The surface our binder covers has a helix at one side, a pair of tryptophan-bearing strands at the other, and charged residues around a hydrophobic middle. It belongs to the molybdopterin synthase catalytic subunit from Pseudomonadota, and we approach it with an 89-residue minibinder that presents two helices and a connecting loop.

Here is the target: MSVTVTDNDISPGDLATAFYASNPHGAVTTFTGFVRDFNSQGDVETLHLECYVEMAERVLNDLGAEARRRFDLKAWQIVHRFGSLSSETPIVFVATSADHRAEAFSACEFVMDTLKTDAPFWKREDSEGDGQWVTVAARDIDRRQRWDTKDLVS

And here is the starting binder: DKDVDELVKFIKFFIRMWQRLPPQSKSHAKQLAKFYIDKFTTKEERKELKKEIKKMMKKYDDEALKFLKELLKFIEELEEEEEEEEEED

The predicted pose of the binder on its target:
Amino acid sequence: MSVTVTDNDISPGDLATAFYASNPHGAVTTFTGFVRDFNSQGDVETLHLECYVEMAERVLNDLGAEARRRFDLKAWQIVHRFGSLSSETPIVFVATSADHRAEAFSACEFVMDTLKTDAPFWKREDSEGDGQWVTVAARDIDRRQRWDTKDLVS
Amino acid sequence: DKDVDELVKFIKFFIRMWQRLPPQSKSHAKQLAKFYIDKFTTKEERKELKKEIKKMMKKYDDEALKFLKELLKFIEELEEEEEEEEEED
Repeated sequence: MSVTVTDNDISPGDLATAFYASNPHGAVTTFTGFVRDFNSQGDVETLHLECYVEMAERVLNDLGAEARRRFDLKAWQIVHRFGSLSSETPIVFVATSADHRAEAFSACEFVMDTLKTDAPFWKREDSEGDGQWVTVAARDIDRRQRWDTKDLVS
Repeated sequence: DKDVDELVKFIKFFIRMWQRLPPQSKSHAKQLAKFYIDKFTTKEERKELKKEIKKMMKKYDDEALKFLKELLKFIEELEEEEEEEEEED
């Protein structure tokens, strides 16, 4: 059960392999998020993720611990990159392990939905040398709020 | 206190980035700062954090000073809520 926040490249395949070796019980879910393709919205060349690492680590550790309590996880891992990333570079890896697949799937979704709004990462996209900050989308806010209501899928 | 020191560093980091943020990101960042104070501090730590915020208010002006005032007010509101809950017991 660990958090890594790094400005180094991450290797989701190696992370997944190590996670399986450590605790291969029941069901495991993995998720990898990538820098999106820039082609559909223009000429963005680089994504910049700014954060204060110590606060990000604390937020993500609390998030992993909450996921463990909510979904009775056997293990979890969150690895998140910051710094400058090119298109199609891995940004985030999440792994969750539980006795049954429903809990493993739900926990991974909970972690991703929550970290997109609650974690202290700010995105800036460069295009032709200019930077523009990316705001949190309304869809991300809506997905986060699902987990706070009694209307959560039960 | 390390938790207070980390929050002070986060607030300073945030102030440095402030002029480069669009309005929506500024609003989200203010909400995160309040959320982190509420979630990650004890009553004792919040008293120390108020002292540190008041020190920072002497060094900053304009939007940064306004932000610091909002955080101070939020901490005071948390203290009032805690006092009300204790009185209900």

The structures we discuss, and the effect of each sequence change, are inferred by computation rather than measured. In each round, a script mutates the best binder so far, the incumbent, and we compare the two.

We begin with H28K, in the binder's second helix. The histidine hydrogen-bonds to the backbone of target T117 and rests against V136. The mutation is predicted to be severely damaging, and no reliable bound arrangement emerges. Perhaps a flexible, charged lysine cannot reproduce the fit of a compact ring.

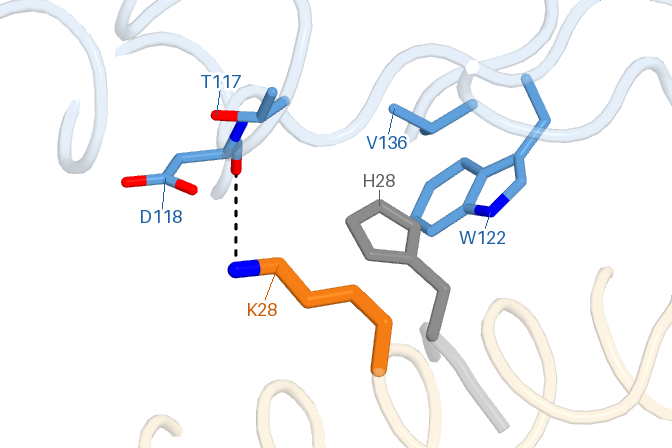
H28K is shown near target T117, D118, W122 and V136, with the old side chain gray, the new one orange and target residues blue. Each close-up shows one of several predicted models, with close polar atoms joined by dashes; the text follows the consensus of the predictions, so the two can differ.

Round two is L21F, at a loop leucine that lies against the target's W133. This is predicted to weaken binding greatly, leaving the binder's placement uncertain. Both residues are hydrophobic, so the likely problem is the ring's size or shape.

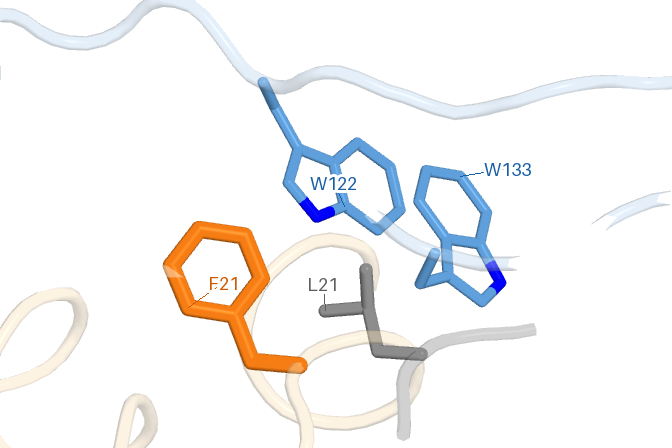
L21F is shown with target W122 and W133.

Next comes S25Y, in the second helix, where serine only grazes target V134 and T135. The variant underperforms in silico. Yet tyrosine reaches target W133 and V134 and hydrogen-bonds to the V134 backbone, so the contacts do not explain the result.

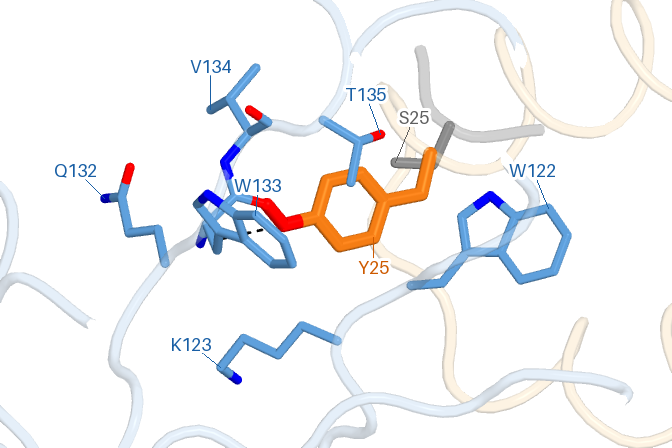
S25Y is shown near target W133, V134 and T135.

One turn along, A29K replaces an alanine that brushes the target's W122. The prediction is strongly deleterious, with no dependable pose. A long, charged side chain may be hard to accommodate in this largely nonpolar spot.

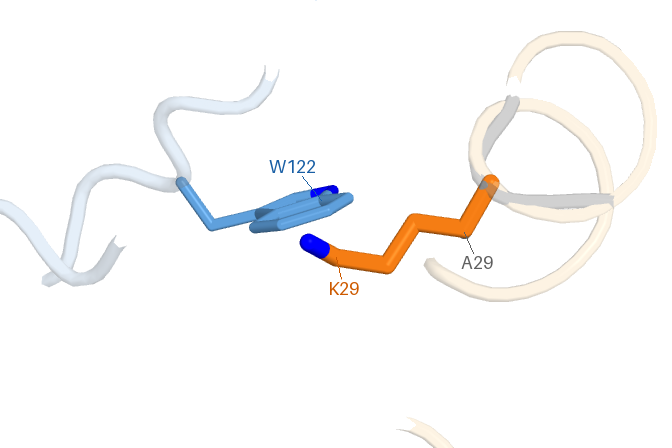
A29K is shown beside target W122.

Round five takes us to the first helix with F13M, where phenylalanine nestles against target C51, Y52 and W122. In silico, methionine underperforms by a wide margin, and the complex cannot be modelled with confidence. The two target aromatics probably favor a broad, rigid partner.

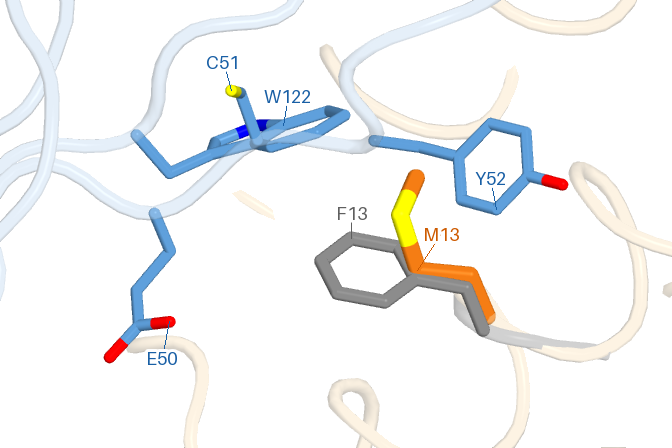
F13M is shown with target E50, C51, Y52 and W122.

Next door, F14L changes a phenylalanine that contacts only the target's W122. This is predicted to strengthen binding greatly, and it becomes the incumbent. Leucine keeps that contact, while binder E6, F10 and F13 gain contacts with target M55, P120 and E50, respectively. The smaller side chain may let the whole helix settle more closely.

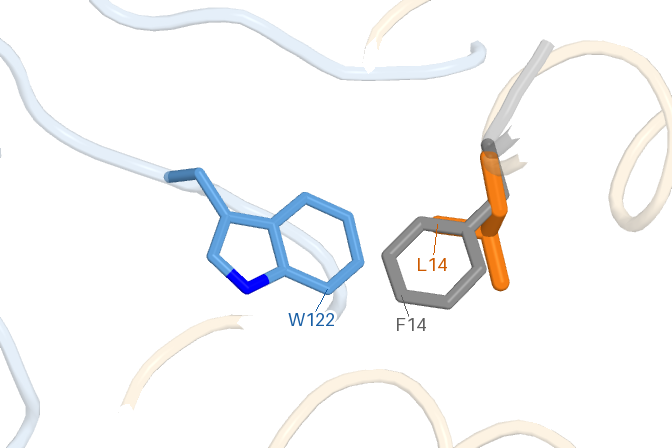
F14L is shown beside target W122.

Round seven combines R20A with L21F. Both original residues lie against target W133, and the arginine also hydrogen-bonds to it through a backbone interaction and forms a salt bridge with target E50. The pair is predicted to be highly damaging, with no trustworthy pose. Since L21F was harmful alone earlier, we cannot tell what losing the arginine costs.

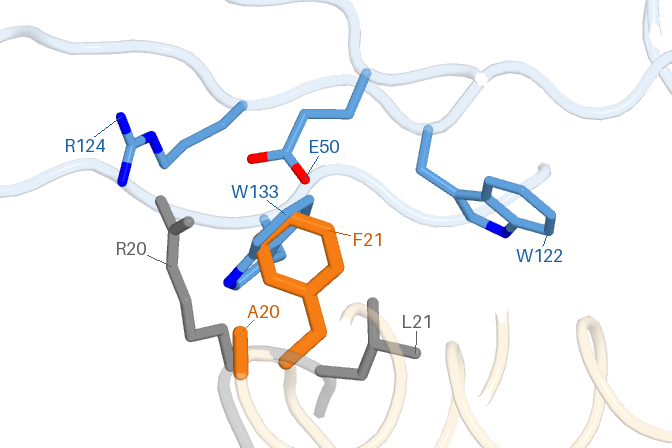
R20A and L21F are shown with target E50, W122, R124 and W133.

Now consider D3I, early in the first helix, where aspartate forms a salt bridge with the target's R58. The mutation is predicted to be advantageous, and we carry it forward. Isoleucine packs against that same arginine, and binder F10 regains target Y52, although two contacts elsewhere lapse. Arginine's hydrocarbon stem can welcome a nonpolar neighbor, and an exposed salt bridge may have been worth little.

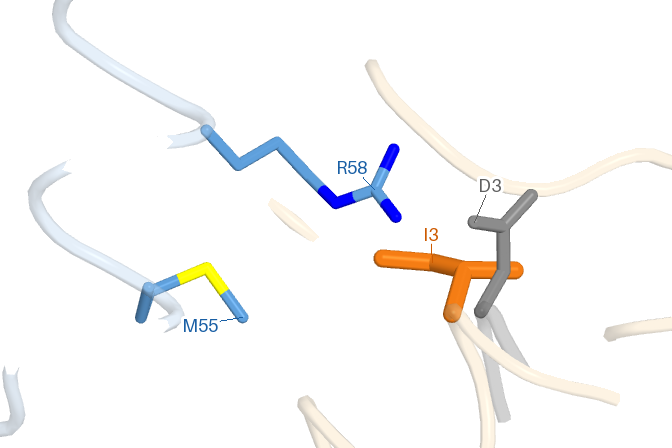
D3I is shown with target M55 and R58.

Round nine, A33V, alters a second-helix alanine with no persistent target contact. It is predicted to be neutral, so the incumbent stays. Valine makes no lasting contact either, which probably explains the indifference.

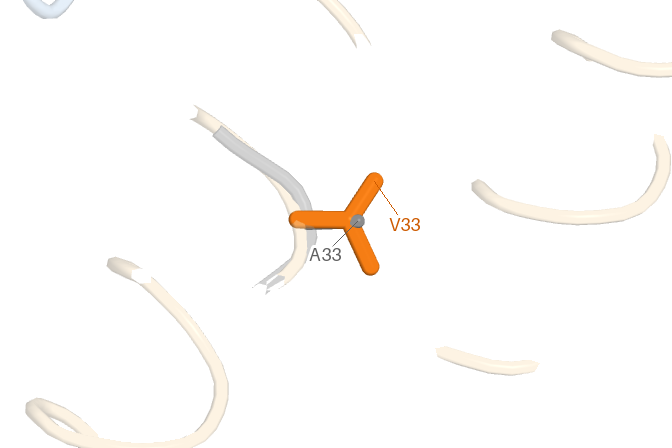
A33V is shown with no target residue close enough to be drawn.

Round ten brings E6L and A29T together. The glutamate forms a salt bridge with target R58 but sits against the like-charged E54, while the alanine now leans on target W122. This combination outperforms the incumbent in silico and replaces it. Leucine packs against target Y52, E54, M55 and R58, and threonine adds a hydrogen bond to W122. Meanwhile, binder I3 leaves target R58, and binder H28 loses its hydrogen bond. Relieved repulsion, broader packing and the new bond could all help, but we cannot divide the credit.

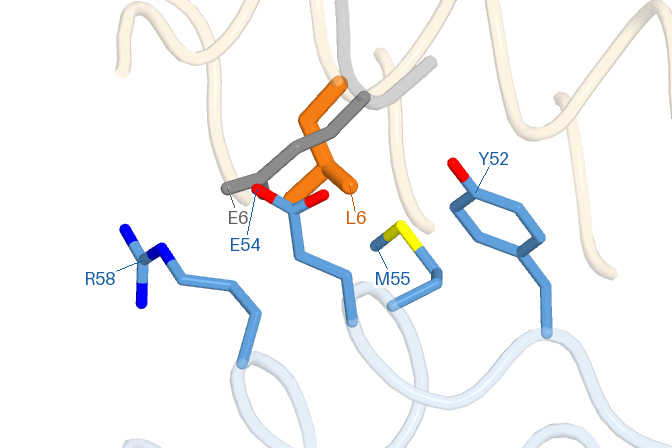
E6L is shown with target Y52, E54, M55 and R58.

Then we have L6M with Y36K. The leucine occupies the site just described, and the second-helix tyrosine covers target M55, V59 and P120 while hydrogen-bonding to the D118 backbone. Together they are predicted to weaken binding sharply. Methionine loses target Y52, and lysine keeps the hydrogen bond but loses P120. Thinner packing, or a charge on a hydrophobic patch, could be responsible.

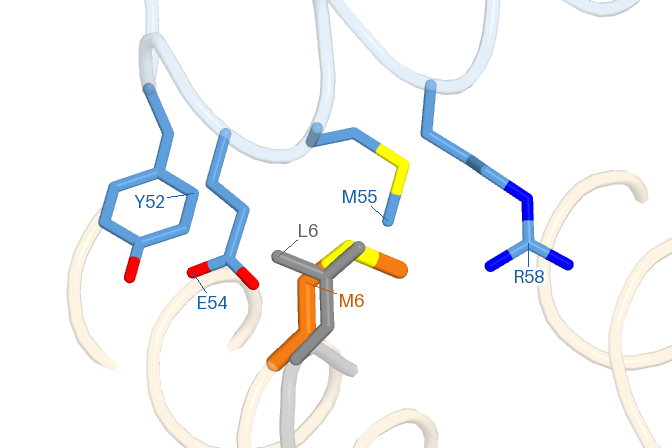
L6M is shown with target Y52, E54, M55 and R58.

Round twelve pairs L14F with T29W. Both current residues touch the target's W122, and the threonine hydrogen-bonds to it. The result is predicted to be deleterious. Tryptophan keeps the packing without the hydrogen bond, and phenylalanine makes no consistent contact. Crowding is plausible and fits the earlier preference for leucine, though neither mutation is isolated here.

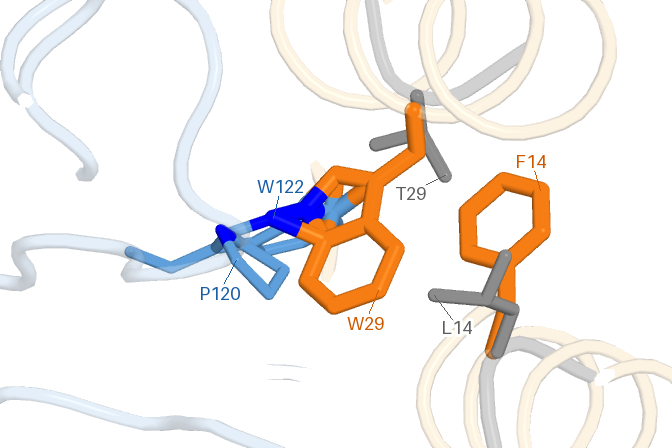
T29W and L14F are shown with target P120 and W122.

With L7H, we change a first-helix leucine that rests on the target's M55. The variant underperforms badly in silico. Histidine gives up M55 and merely skims target R58, while binder F10 loses target P120 and W122. The polar ring seems to unsettle the neighboring hydrophobic packing.

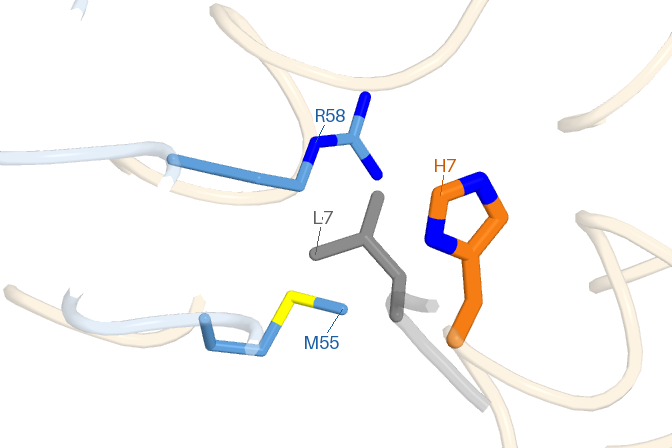
L7H is shown with target M55 and R58.

Round fourteen introduces F13W and M17V. The phenylalanine still meets target C51, Y52 and W122, and the methionine now touches W122. The pair is predicted to be damaging. Tryptophan retains the same partners, but valine falls out of contact, and binder R20 loses its hydrogen bond to target W133. Valine may be too short, or tryptophan may displace the helix.

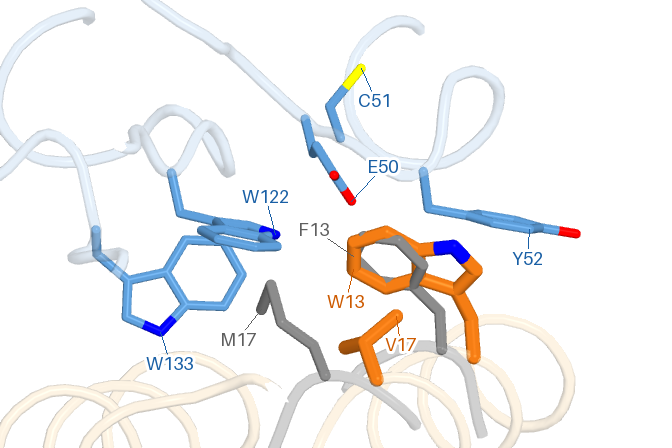
F13W and M17V are shown with target E50, C51, Y52, W122 and W133.

Next are F10K and R20G. The phenylalanine spans target M55, P120 and W122, and the arginine links to target E50 and W133. Binding is predicted to weaken drastically, and no credible pose remains. Lysine brings charge into the hydrophobic center, while glycine removes a salt bridge and may loosen the helix, so either could be to blame.

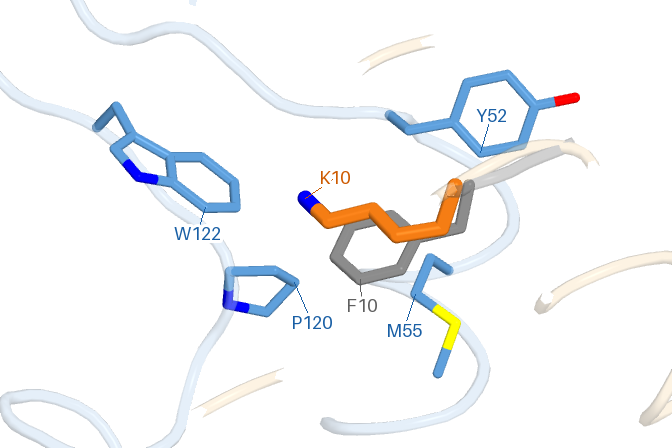
F10K is shown with target Y52, M55, P120 and W122.

Round sixteen is L14K, at the leucine lying against the target's W122. The mutation is predicted to be very deleterious. Lysine hardly reaches the tryptophan, binder F10 loses it, and the binder's T29 hydrogen bond and R20 salt bridge both disappear. Taken with the phenylalanine results, this suggests a site suited to a medium-sized, nonpolar side chain.

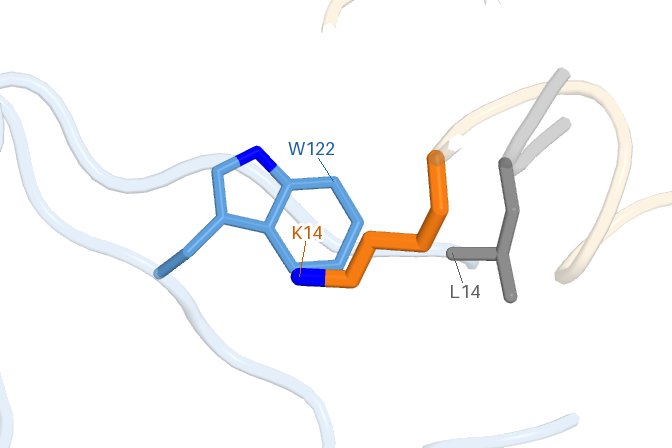
L14K is shown beside target W122.

In round seventeen, F40L replaces a second-helix phenylalanine spread over target M55, R58, V59 and D62. This variant underperforms in silico. Leucine only brushes that surface, and the salt bridge from binder K39 to target D62 is lost. The ring's reach appears to matter here.

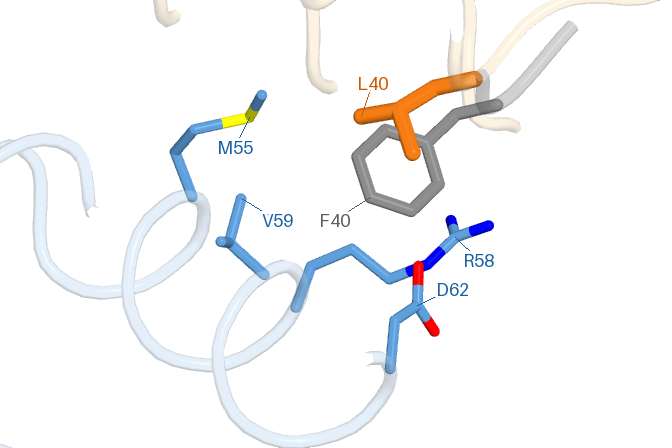
F40L is shown with target M55, R58, V59 and D62.

The best design is therefore the one from round ten, carrying D3I, E6L, F14L and A29T. Its interface is modelled with confidence, and it far outperforms the starting binder in silico.

Here is its sequence: DKIVDLLVKFIKFLIRMWQRLPPQSKSHTKQLAKFYIDKFTTKEERKELKKEIKKMMKKYDDEALKFLKELLKFIEELEEEEEEEEEED

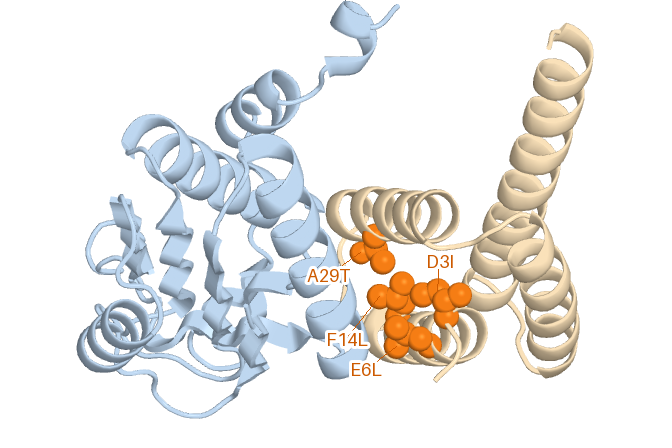
The final complex is shown with the target pale blue, the binder pale orange and the side chains that differ from the start as orange spheres.

So what does this target want? The predictions favor nonpolar coverage from its M55 across P120 to W122. On the binder, that means phenylalanine at 13 and 40 and leucine at 7, 14 and 21. They also favor keeping F10, M17 and Y36, although these were changed only in pairs. Near the target's E54 and R58, the preferred designs have nonpolar residues at binder positions 3 and 6, and beside target W122 the best has a small hydrogen-bonding threonine at 29. Around the rim, it retains binder H28 against target V136, and salt bridges from binder R20 and K39 to target E50 and D62.

The predictions argue against lysine at binder positions 14, 28 and 29, histidine at 7, and added aromatic bulk at 14, 21 and 25. Above all, they favor fitting each side chain to its site: the same phenylalanine-to-leucine swap is predicted to help greatly beside the target's W122 and to hurt over its helix.